An isoleucine on a helix, accompanied by a methionine, a valine and a proline from other parts of the chain, gives this binding site its hydrophobic character. The target is a dinitrogenase iron-molybdenum cofactor biosynthesis domain-containing protein from Chlorobiaceae, and the binder is a 118-residue nanobody.

Target sequence: MKIIIPLDEYSGPGSQVCDHFGSAPFFATVDMVSGEVSIIDNQNAHHDHGQCTPADSLADMGASAIVVKGIGPRAAAKMQSLGMDAYMAGSARTLADVIEQFGSGILNKLDVQQTCQGHGCG

Starting nanobody: EVQLVESGGGLVQPGRSLTLSCAASGFASSTSAMGWYRQAPGKQRELVAAIVRMYINIADSVKGRFTISRDNAKNSIYLQMNSLRPEDTALYYCARLRFRGTRLEYVWGQGTQVTVSS

Here is the predicted structure of the unmutated complex.
């Protein structure tokens, strides 16, 4: 099982999880079976024609899940259509916290239909 | 040296209870993601319960029957298994999950056998 985590920067296990999936400058991919961690530099996305989203590329790498602090309903639906489940980071703030809590089954899976509950969808 | 030593397994009849213990050394259990896993014959290892700081996860298959706890003074975690069933028969492992440096790593104990049979 391979998971994806958006990062503000990559500085090791203390790297901060990015608030915004779609604009994250970096992503970590973590293979929960092998323990391998790879870093994707997404800073070049600003020069893209805006057509290739990180989600499509990450799904092609066999990712099964993404862990986010927040994700919009369109992006969440896109993830699910590509076979990736979204999980909420909750109180986890760093890369290490996310990995440890995800691997321990602590993090909650996001239900796309419930992303609009009680907060005004937007 | 990091070590995990499980104890408390055995042969019990259906409906009975067991408590598994995992003593940790070489690190503080209070600051680590720790859990219980099991592997039945011919099946893959599966998570049973985990504790990370104050957060607890119990697998749906055992929810309501199993609980996990931590005793920081003894540097140990425990699995209380009530209302045991034959399908709970497995080798039970204590594990520590940690991400440091650039890799995710599990440290496993040797396991303790639980057999539920009449």
């Amino acid at each position: 099982m391979k998971i994806i985590i958006p990062l503000d920067e990559y500085s090791g296990p203390g790297s901060q999880v990015c608030d915004h999936f779609g604009s994250a400058p970096f992503f970590a991919t973590v293979d929960m079976v092998s323990g391998e961690v790879s870093i994707i530099d997404n800073q070049n996305a600003h020069h893209d024609h805006g057509q290739c989203t990180p989600a499509d590329s990450l799904a092609d790498m066999g990712a099964s899940a993404i862990v986010v602090k927040g994700i919009g309903p369109r992006a969440a639906a896109k993830m699910q259509s590509l076979g990736m489940d979204a999980y909420m980071a909750g109180s986890a703030r760093t890369l290490a916290d996310v990995i440890e809590q995800f691997g321990s089954g602590i993090l909650n899976k996001l239900d796309v239909q419930q992303t609009c509950q009680g907060h005004g969808c937007g | 040296e990091v070590q995990l030593v499980e104890s408390g397994g055995g042969l019990v009849q259906p409906g009975r209870s067991l408590t598994l213990s995992c003593a940790a050394s070489g690190f503080a259990s209070s600051t680590s993601a720790m859990g219980w896993y099991r592997q039945a014959p011919g099946k893959q290892r599966e998570l049973v319960a985990a504790i990370v700081r104050m957060y607890i996860n119990i697998a749906d298959s055992v929810k309501g029957r199993f609980t996990i706890s931590r005793d920081n003074a003894k540097n140990s975690i425990y699995l209380q298994m009530n209302s045991l069933r034959p399908e709970d028969t497995a080798l039970y492992y204590c594990a520590r999950l940690r991400f440091r440096g650039t890799r995710l790593e599990y440290v496993w104990g040797q396991g303790t056998q639980v057999t539920v049979s009449s």

Each candidate in this ranked series is compared with the working design, the best nanobody so far. All substitutions are in the binder, and numbering is sequential along each chain, with no antibody scheme. Structures and binding outcomes alike are computed, and no experiment backs them.

## Candidate 1: positions 33 and 99

Q: What is the verdict on p.Ala33Asn/p.Phe99Leu?

A: Strongly detrimental, by prediction. In CDR1, Ala33 grazes target Glu100 and Ser104. In CDR3, Phe99 rests against target Pro13, Val37, Leu95, Ala96 and Ile99, with a backbone hydrogen bond to Glu100. The variant has no reliable placement, and neither substitution can be blamed alone.

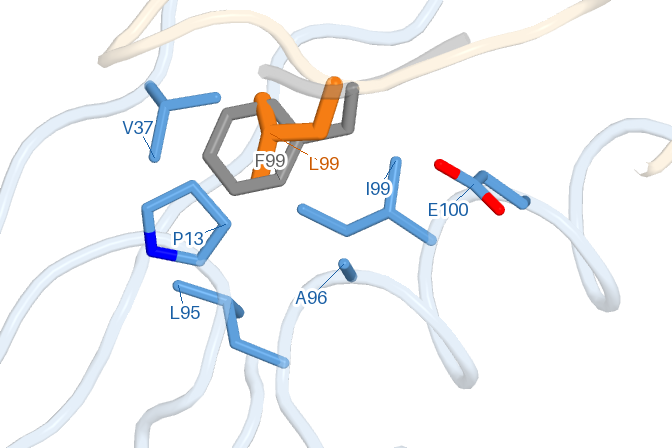
The p.Phe99Leu site, with the old side chain gray, the new one orange, and target residues including Pro13, Leu95 and Ile99 blue. Here and below, any dashes link polar atoms that lie close in one sampled model; a bond that most other predictions lack is treated as absent in the text.

## Candidate 2: position 53

Q: How does p.Arg53Ser affect binding?

A: Negatively, the prediction says. Arg53 in CDR2 only brushes target Asp97. Serine may forfeit an attraction between opposite charges, but the variant's structure is too uncertain to confirm this.

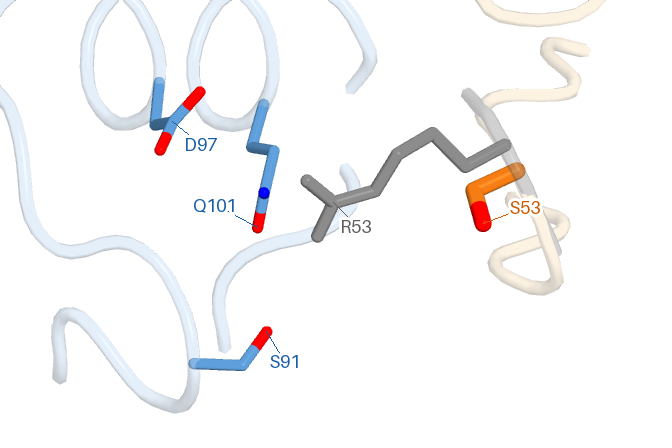
The p.Arg53Ser variant laid onto the earlier pose, beside target Ser91, Asp97 and Gln101.

## Candidate 3: position 33

Q: Does p.Ala33Arg retain, exceed or fall short of the working design's binding?

A: It is predicted to fall far short. No dependable pose emerges. Although target Glu100 offers a negative charge nearby, arginine may be too large for the space alanine occupies.

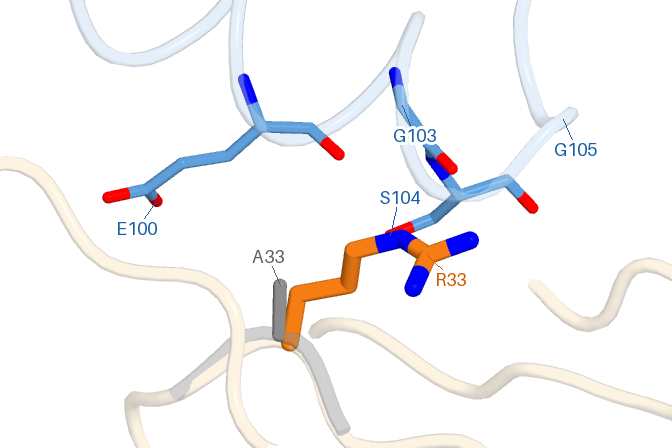
The p.Ala33Arg variant overlaid on the earlier pose, near target Glu100 and Ser104.

## Candidate 4: position 104

Q: Would p.Leu104Asp hurt the binder's grip?

A: Yes, predicted binding weakens sharply. Leu104 in CDR3 nestles against target Met32, Gly35 and Ile99, and its backbone hydrogen-bonds to that of Gly35. The variant cannot be placed with confidence, plausibly because burying a charge in this greasy patch is costly.

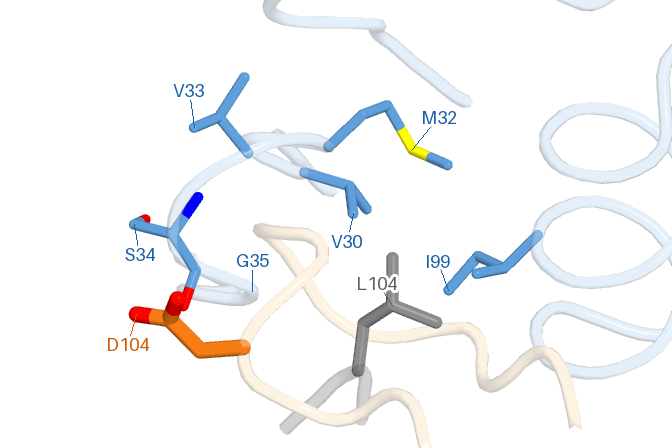
The p.Leu104Asp variant on the earlier pose, among target Met32, Gly35 and Ile99.

## Candidate 5: position 55

Q: Does p.Tyr55Leu leave binding unchanged?

A: No, predicted binding rises greatly, and this becomes the working design. Tyr55 in CDR2 hydrogen-bonds to target Ser91 and leans on Ile106. Leucine gives up that bond, keeps the Ile106 contact and adds one with target Gln101. A smaller aliphatic side chain seems to fit well enough to outweigh the lost bond.

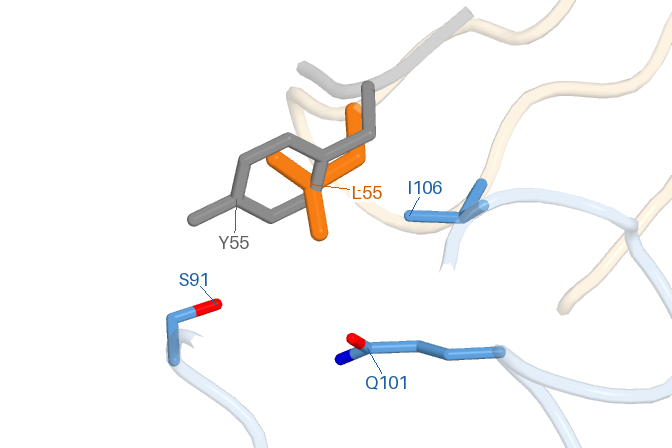
The p.Tyr55Leu site with target Ser91, Gln101 and Ile106.

## Candidate 6: position 57

Q: Would p.Asn57Asp be preferred over the working design?

A: No, the working design is expected to bind far better. Asn57 in CDR2 hydrogen-bonds to the backbone of target Ser104 and lies against Gly105 and Ile106. Aspartate has a similar shape, but its charged side chain cannot donate a hydrogen bond, which may explain why no clear pose results.

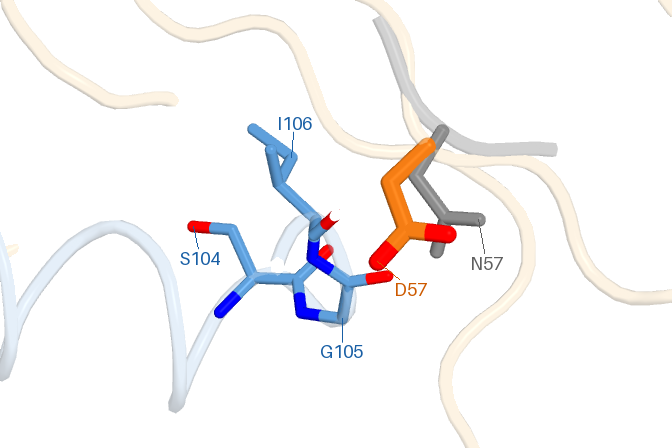
The p.Asn57Asp variant superimposed on the earlier pose, with target Ser104, Gly105 and Ile106.

## Candidate 7: positions 97 and 106

Q: What is the verdict on p.Leu97Ile/p.Tyr106Ser?

A: Very detrimental to computed binding. In CDR3, Ile97 meets target Glu100 and Gly103 just as leucine does, while Ser106 loses tyrosine's faint contact with target Met32 and Gly103. These small differences do not explain so large a drop.

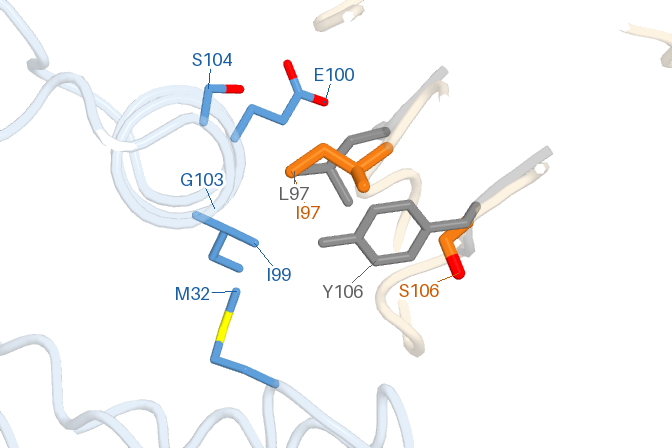
The p.Leu97Ile/p.Tyr106Ser sites with target Met32, Glu100 and Gly103.

## Candidate 8: positions 50 and 102

Q: What impact does p.Ala50His/p.Thr102Leu have?

A: A strongly negative one, as modelled. Ala50 in CDR2 sits against target Ser104, while Thr102 in CDR3 skims target Tyr10, Gly35 and Val37. Histidine might crowd the interface, but the pose is uncertain and the two effects cannot be separated.

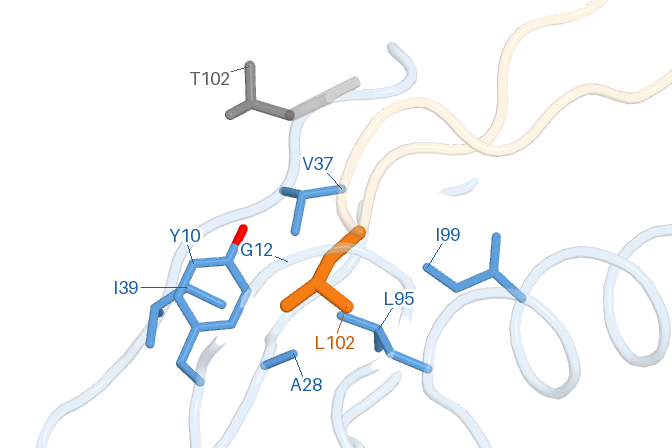
The p.Thr102Leu substitution laid onto the earlier pose, near target Tyr10, Val37 and Ile39.

## Candidate 9: positions 98 and 103

Q: Does p.Arg98His/p.Arg103Thr match, beat or trail the working design?

A: It trails far behind in predicted binding. In CDR3, His98 loses arginine's light touch on target Glu100. Thr103 loses the hydrogen bond to the backbone of target Ser34 and only grazes Gly35. Removing two positive charges near an acidic surface may also contribute.

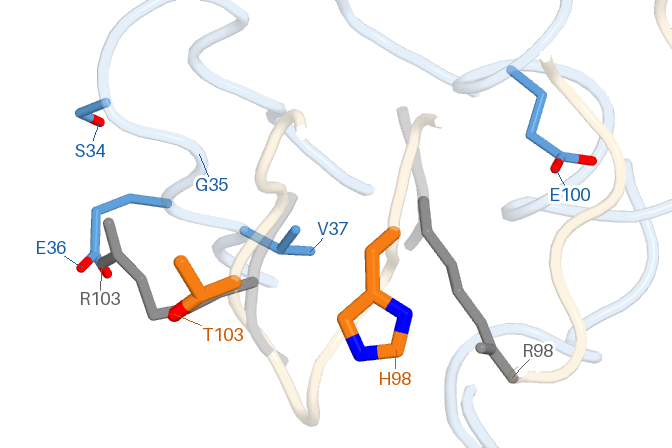
The p.Arg98His/p.Arg103Thr sites with target Ser34, Gly35 and Glu100.

## Candidate 10: position 99

Q: Would p.Phe99Leu alone hurt the binder's grip?

A: No, it improves predicted binding and joins the working design. Leucine keeps the contacts with target Pro13, Leu95, Ala96 and Ile99, plus the backbone bond to Glu100. It releases target Val37, which binder Thr102 now engages through packing and a backbone-to-backbone hydrogen bond. The smaller residue may let the loop settle closer. This points to p.Ala33Asn as the problem in the first candidate, although position 55 also differs.

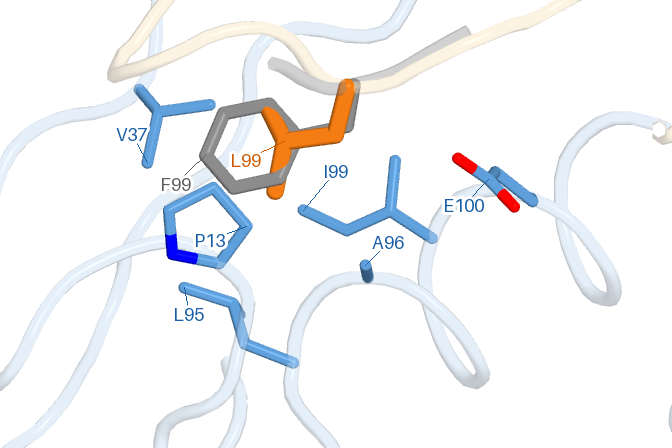
The p.Phe99Leu site with target Pro13, Val37, Leu95 and Ile99.

## Candidate 11: positions 33 and 104

Q: Is binding unchanged by p.Ala33Ser/p.Leu104Asn?

A: No, computed binding drops steeply, and no trustworthy pose remains. Binder Ala33 lies near target Glu100 and Ser104, while binder Leu104 covers target Met32 and Ile99. A polar asparagine on that patch is a reasonable suspect, given the aspartate result, but serine may share the blame.

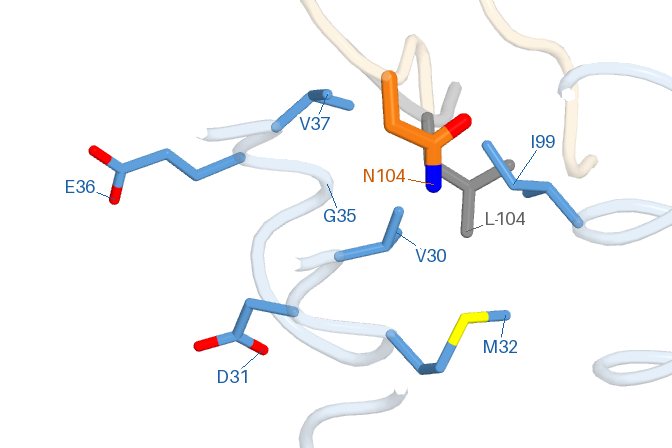
The p.Leu104Asn site with target Met32, Gly35 and Ile99.

## Candidate 12: position 103

Q: Is p.Arg103Lys preferable for engaging the target?

A: No, the two designs are predicted to bind about equally, so arginine stays. Lysine loses the hydrogen bond to the backbone of target Ser34 and only brushes Ser34, Gly35 and Glu36. That bond appears dispensable, at least when the positive charge remains.

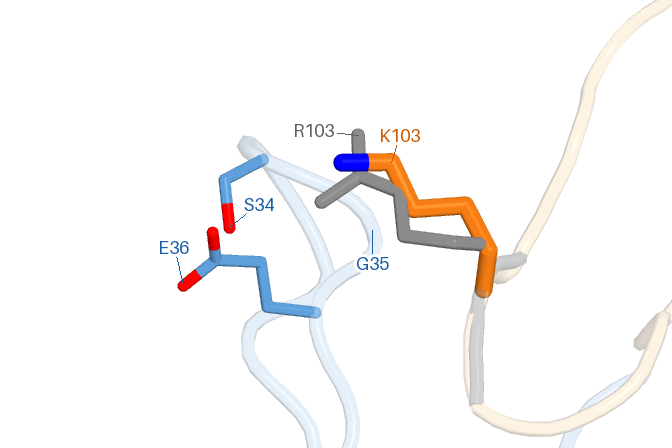
The p.Arg103Lys site with target Ser34, Gly35 and Glu36.

## Candidate 13: position 98

Q: And the verdict on p.Arg98Phe?

A: Detrimental, according to the prediction. Both side chains make only glancing contact with target Glu100. Elsewhere, binder Leu99 loses its backbone bond to that glutamate and binder Thr102 its packing against target Val37, though binder Asn57 gains a bond to the backbone of target Gly105. Arginine may help position CDR3 through its charge.

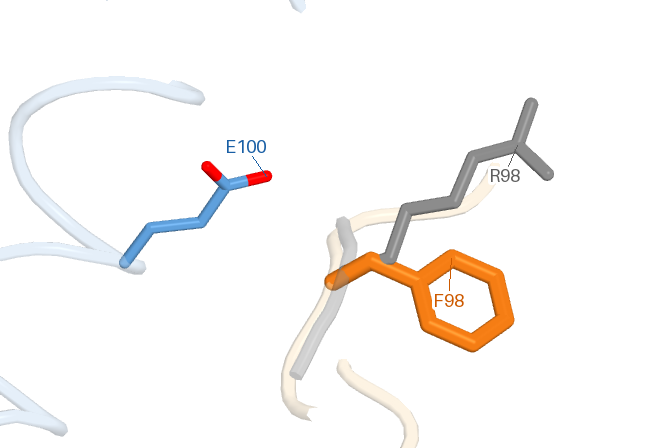
The p.Arg98Phe site beside target Glu100.

## Candidate 14: positions 102 and 104

Q: How would you describe the impact of p.Thr102Lys/p.Leu104Val?

A: Positive, by prediction, and both substitutions carry forward. Binder Lys102 keeps the backbone bond to target Val37 but shifts its packing to Tyr10, whose ring may suit lysine's long hydrocarbon stem. Binder Val104 preserves leucine's contacts with target Met32, Gly35 and Ile99. The gain comes despite binder Asn57 losing contact with target Ile106 and binder Leu99 losing its bond to target Glu100. Neither substitution can take the credit alone.

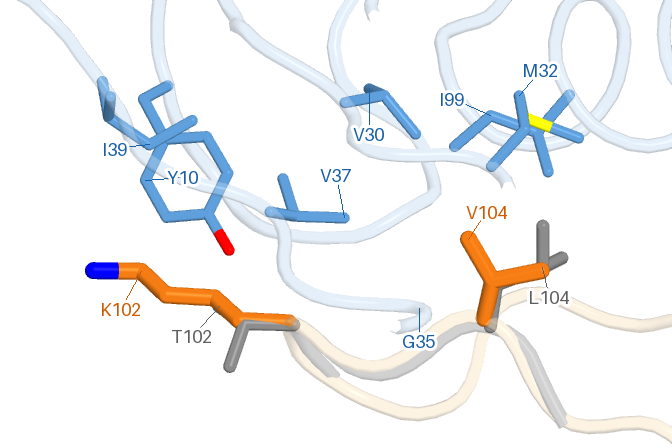
The p.Thr102Lys/p.Leu104Val sites with target Tyr10, Met32, Val37 and Ile99.

## Candidate 15: position 103

Q: With these new neighbors, does p.Arg103Lys retain, exceed or fall short of the working design's binding?

A: It roughly retains predicted binding, and arginine again stays. Here both residues hydrogen-bond to the backbone of target Ser34 and rest against Gly35, suggesting that either long, positive side chain serves.

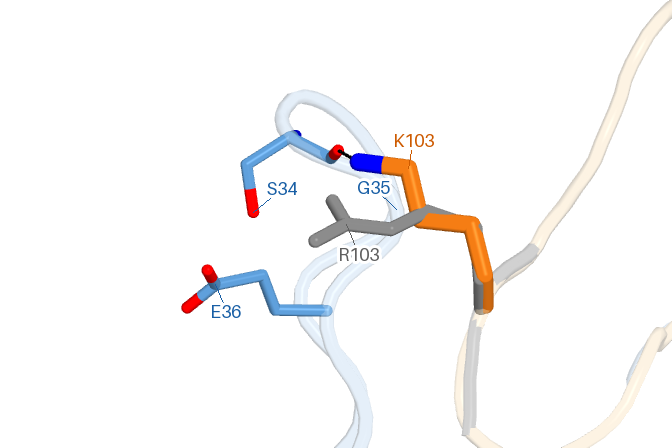
The p.Arg103Lys substitution beside target Ser34, Gly35 and Glu36.

## Candidate 16: position 104

Q: Would p.Val104His loosen the binder's hold?

A: Yes, binding is expected to weaken greatly. Valine fits against target Met32, Gly35 and Ile99, whereas the histidine variant finds no convincing placement. Its ring is probably too polar or awkwardly shaped for this patch.

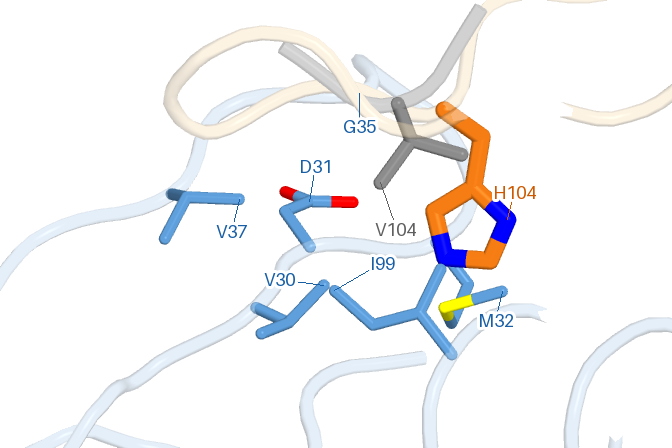
The p.Val104His variant overlaid on the earlier pose, among target Met32, Gly35 and Ile99.

## What this target wants

The best design overall is candidate 14, carrying p.Tyr55Leu/p.Phe99Leu/p.Thr102Lys/p.Leu104Val. Its predicted binding is far better than the starting nanobody's, and its interface is modelled with confidence.

Final nanobody: EVQLVESGGGLVQPGRSLTLSCAASGFASSTSAMGWYRQAPGKQRELVAAIVRMLINIADSVKGRFTISRDNAKNSIYLQMNSLRPEDTALYYCARLRLRGKRVEYVWGQGTQVTVSS

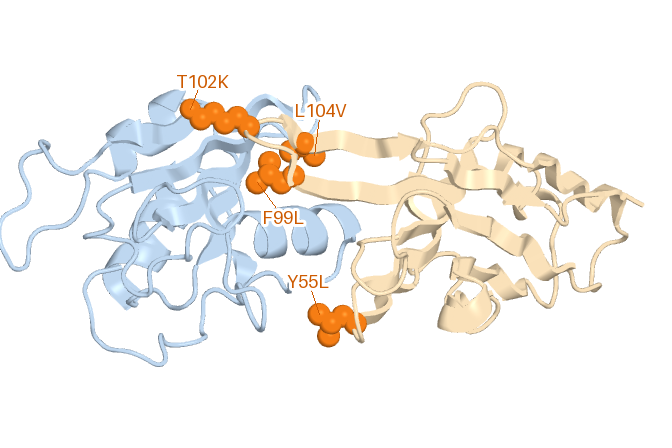
The whole final complex, with the target pale blue, the binder pale orange and side chains that differ from the start as orange spheres.

The predictions favor medium-sized aliphatic side chains on the target's hydrophobic patches. Binder Leu55 meets target Gln101 and Ile106, binder Leu99 covers target Pro13, Leu95, Ala96 and Ile99, and valine or leucine at binder position 104 sits against target Met32 and Ile99. At both 55 and 99, leucine outranks the aromatic residue it replaces.

Around these anchors, the favored design hydrogen-bonds to the target's backbone. Binder Asn57 reaches target Ser104, while the main chain of binder Lys102 and Val104 pairs with target Val37 and Gly35. Arginine is preferred at binder position 98, and arginine or lysine suits 103. Binder Ala33, Ala50, Leu97 and framework Leu47 complete the surface against the target's helix.

The predictions argue against aspartate at binder position 57, charged or polar residues at 104, arginine at 33, serine at 53 and phenylalanine at 98. Keeping positions 33 and 50 small looks prudent, though the evidence for 50 comes only from a paired substitution.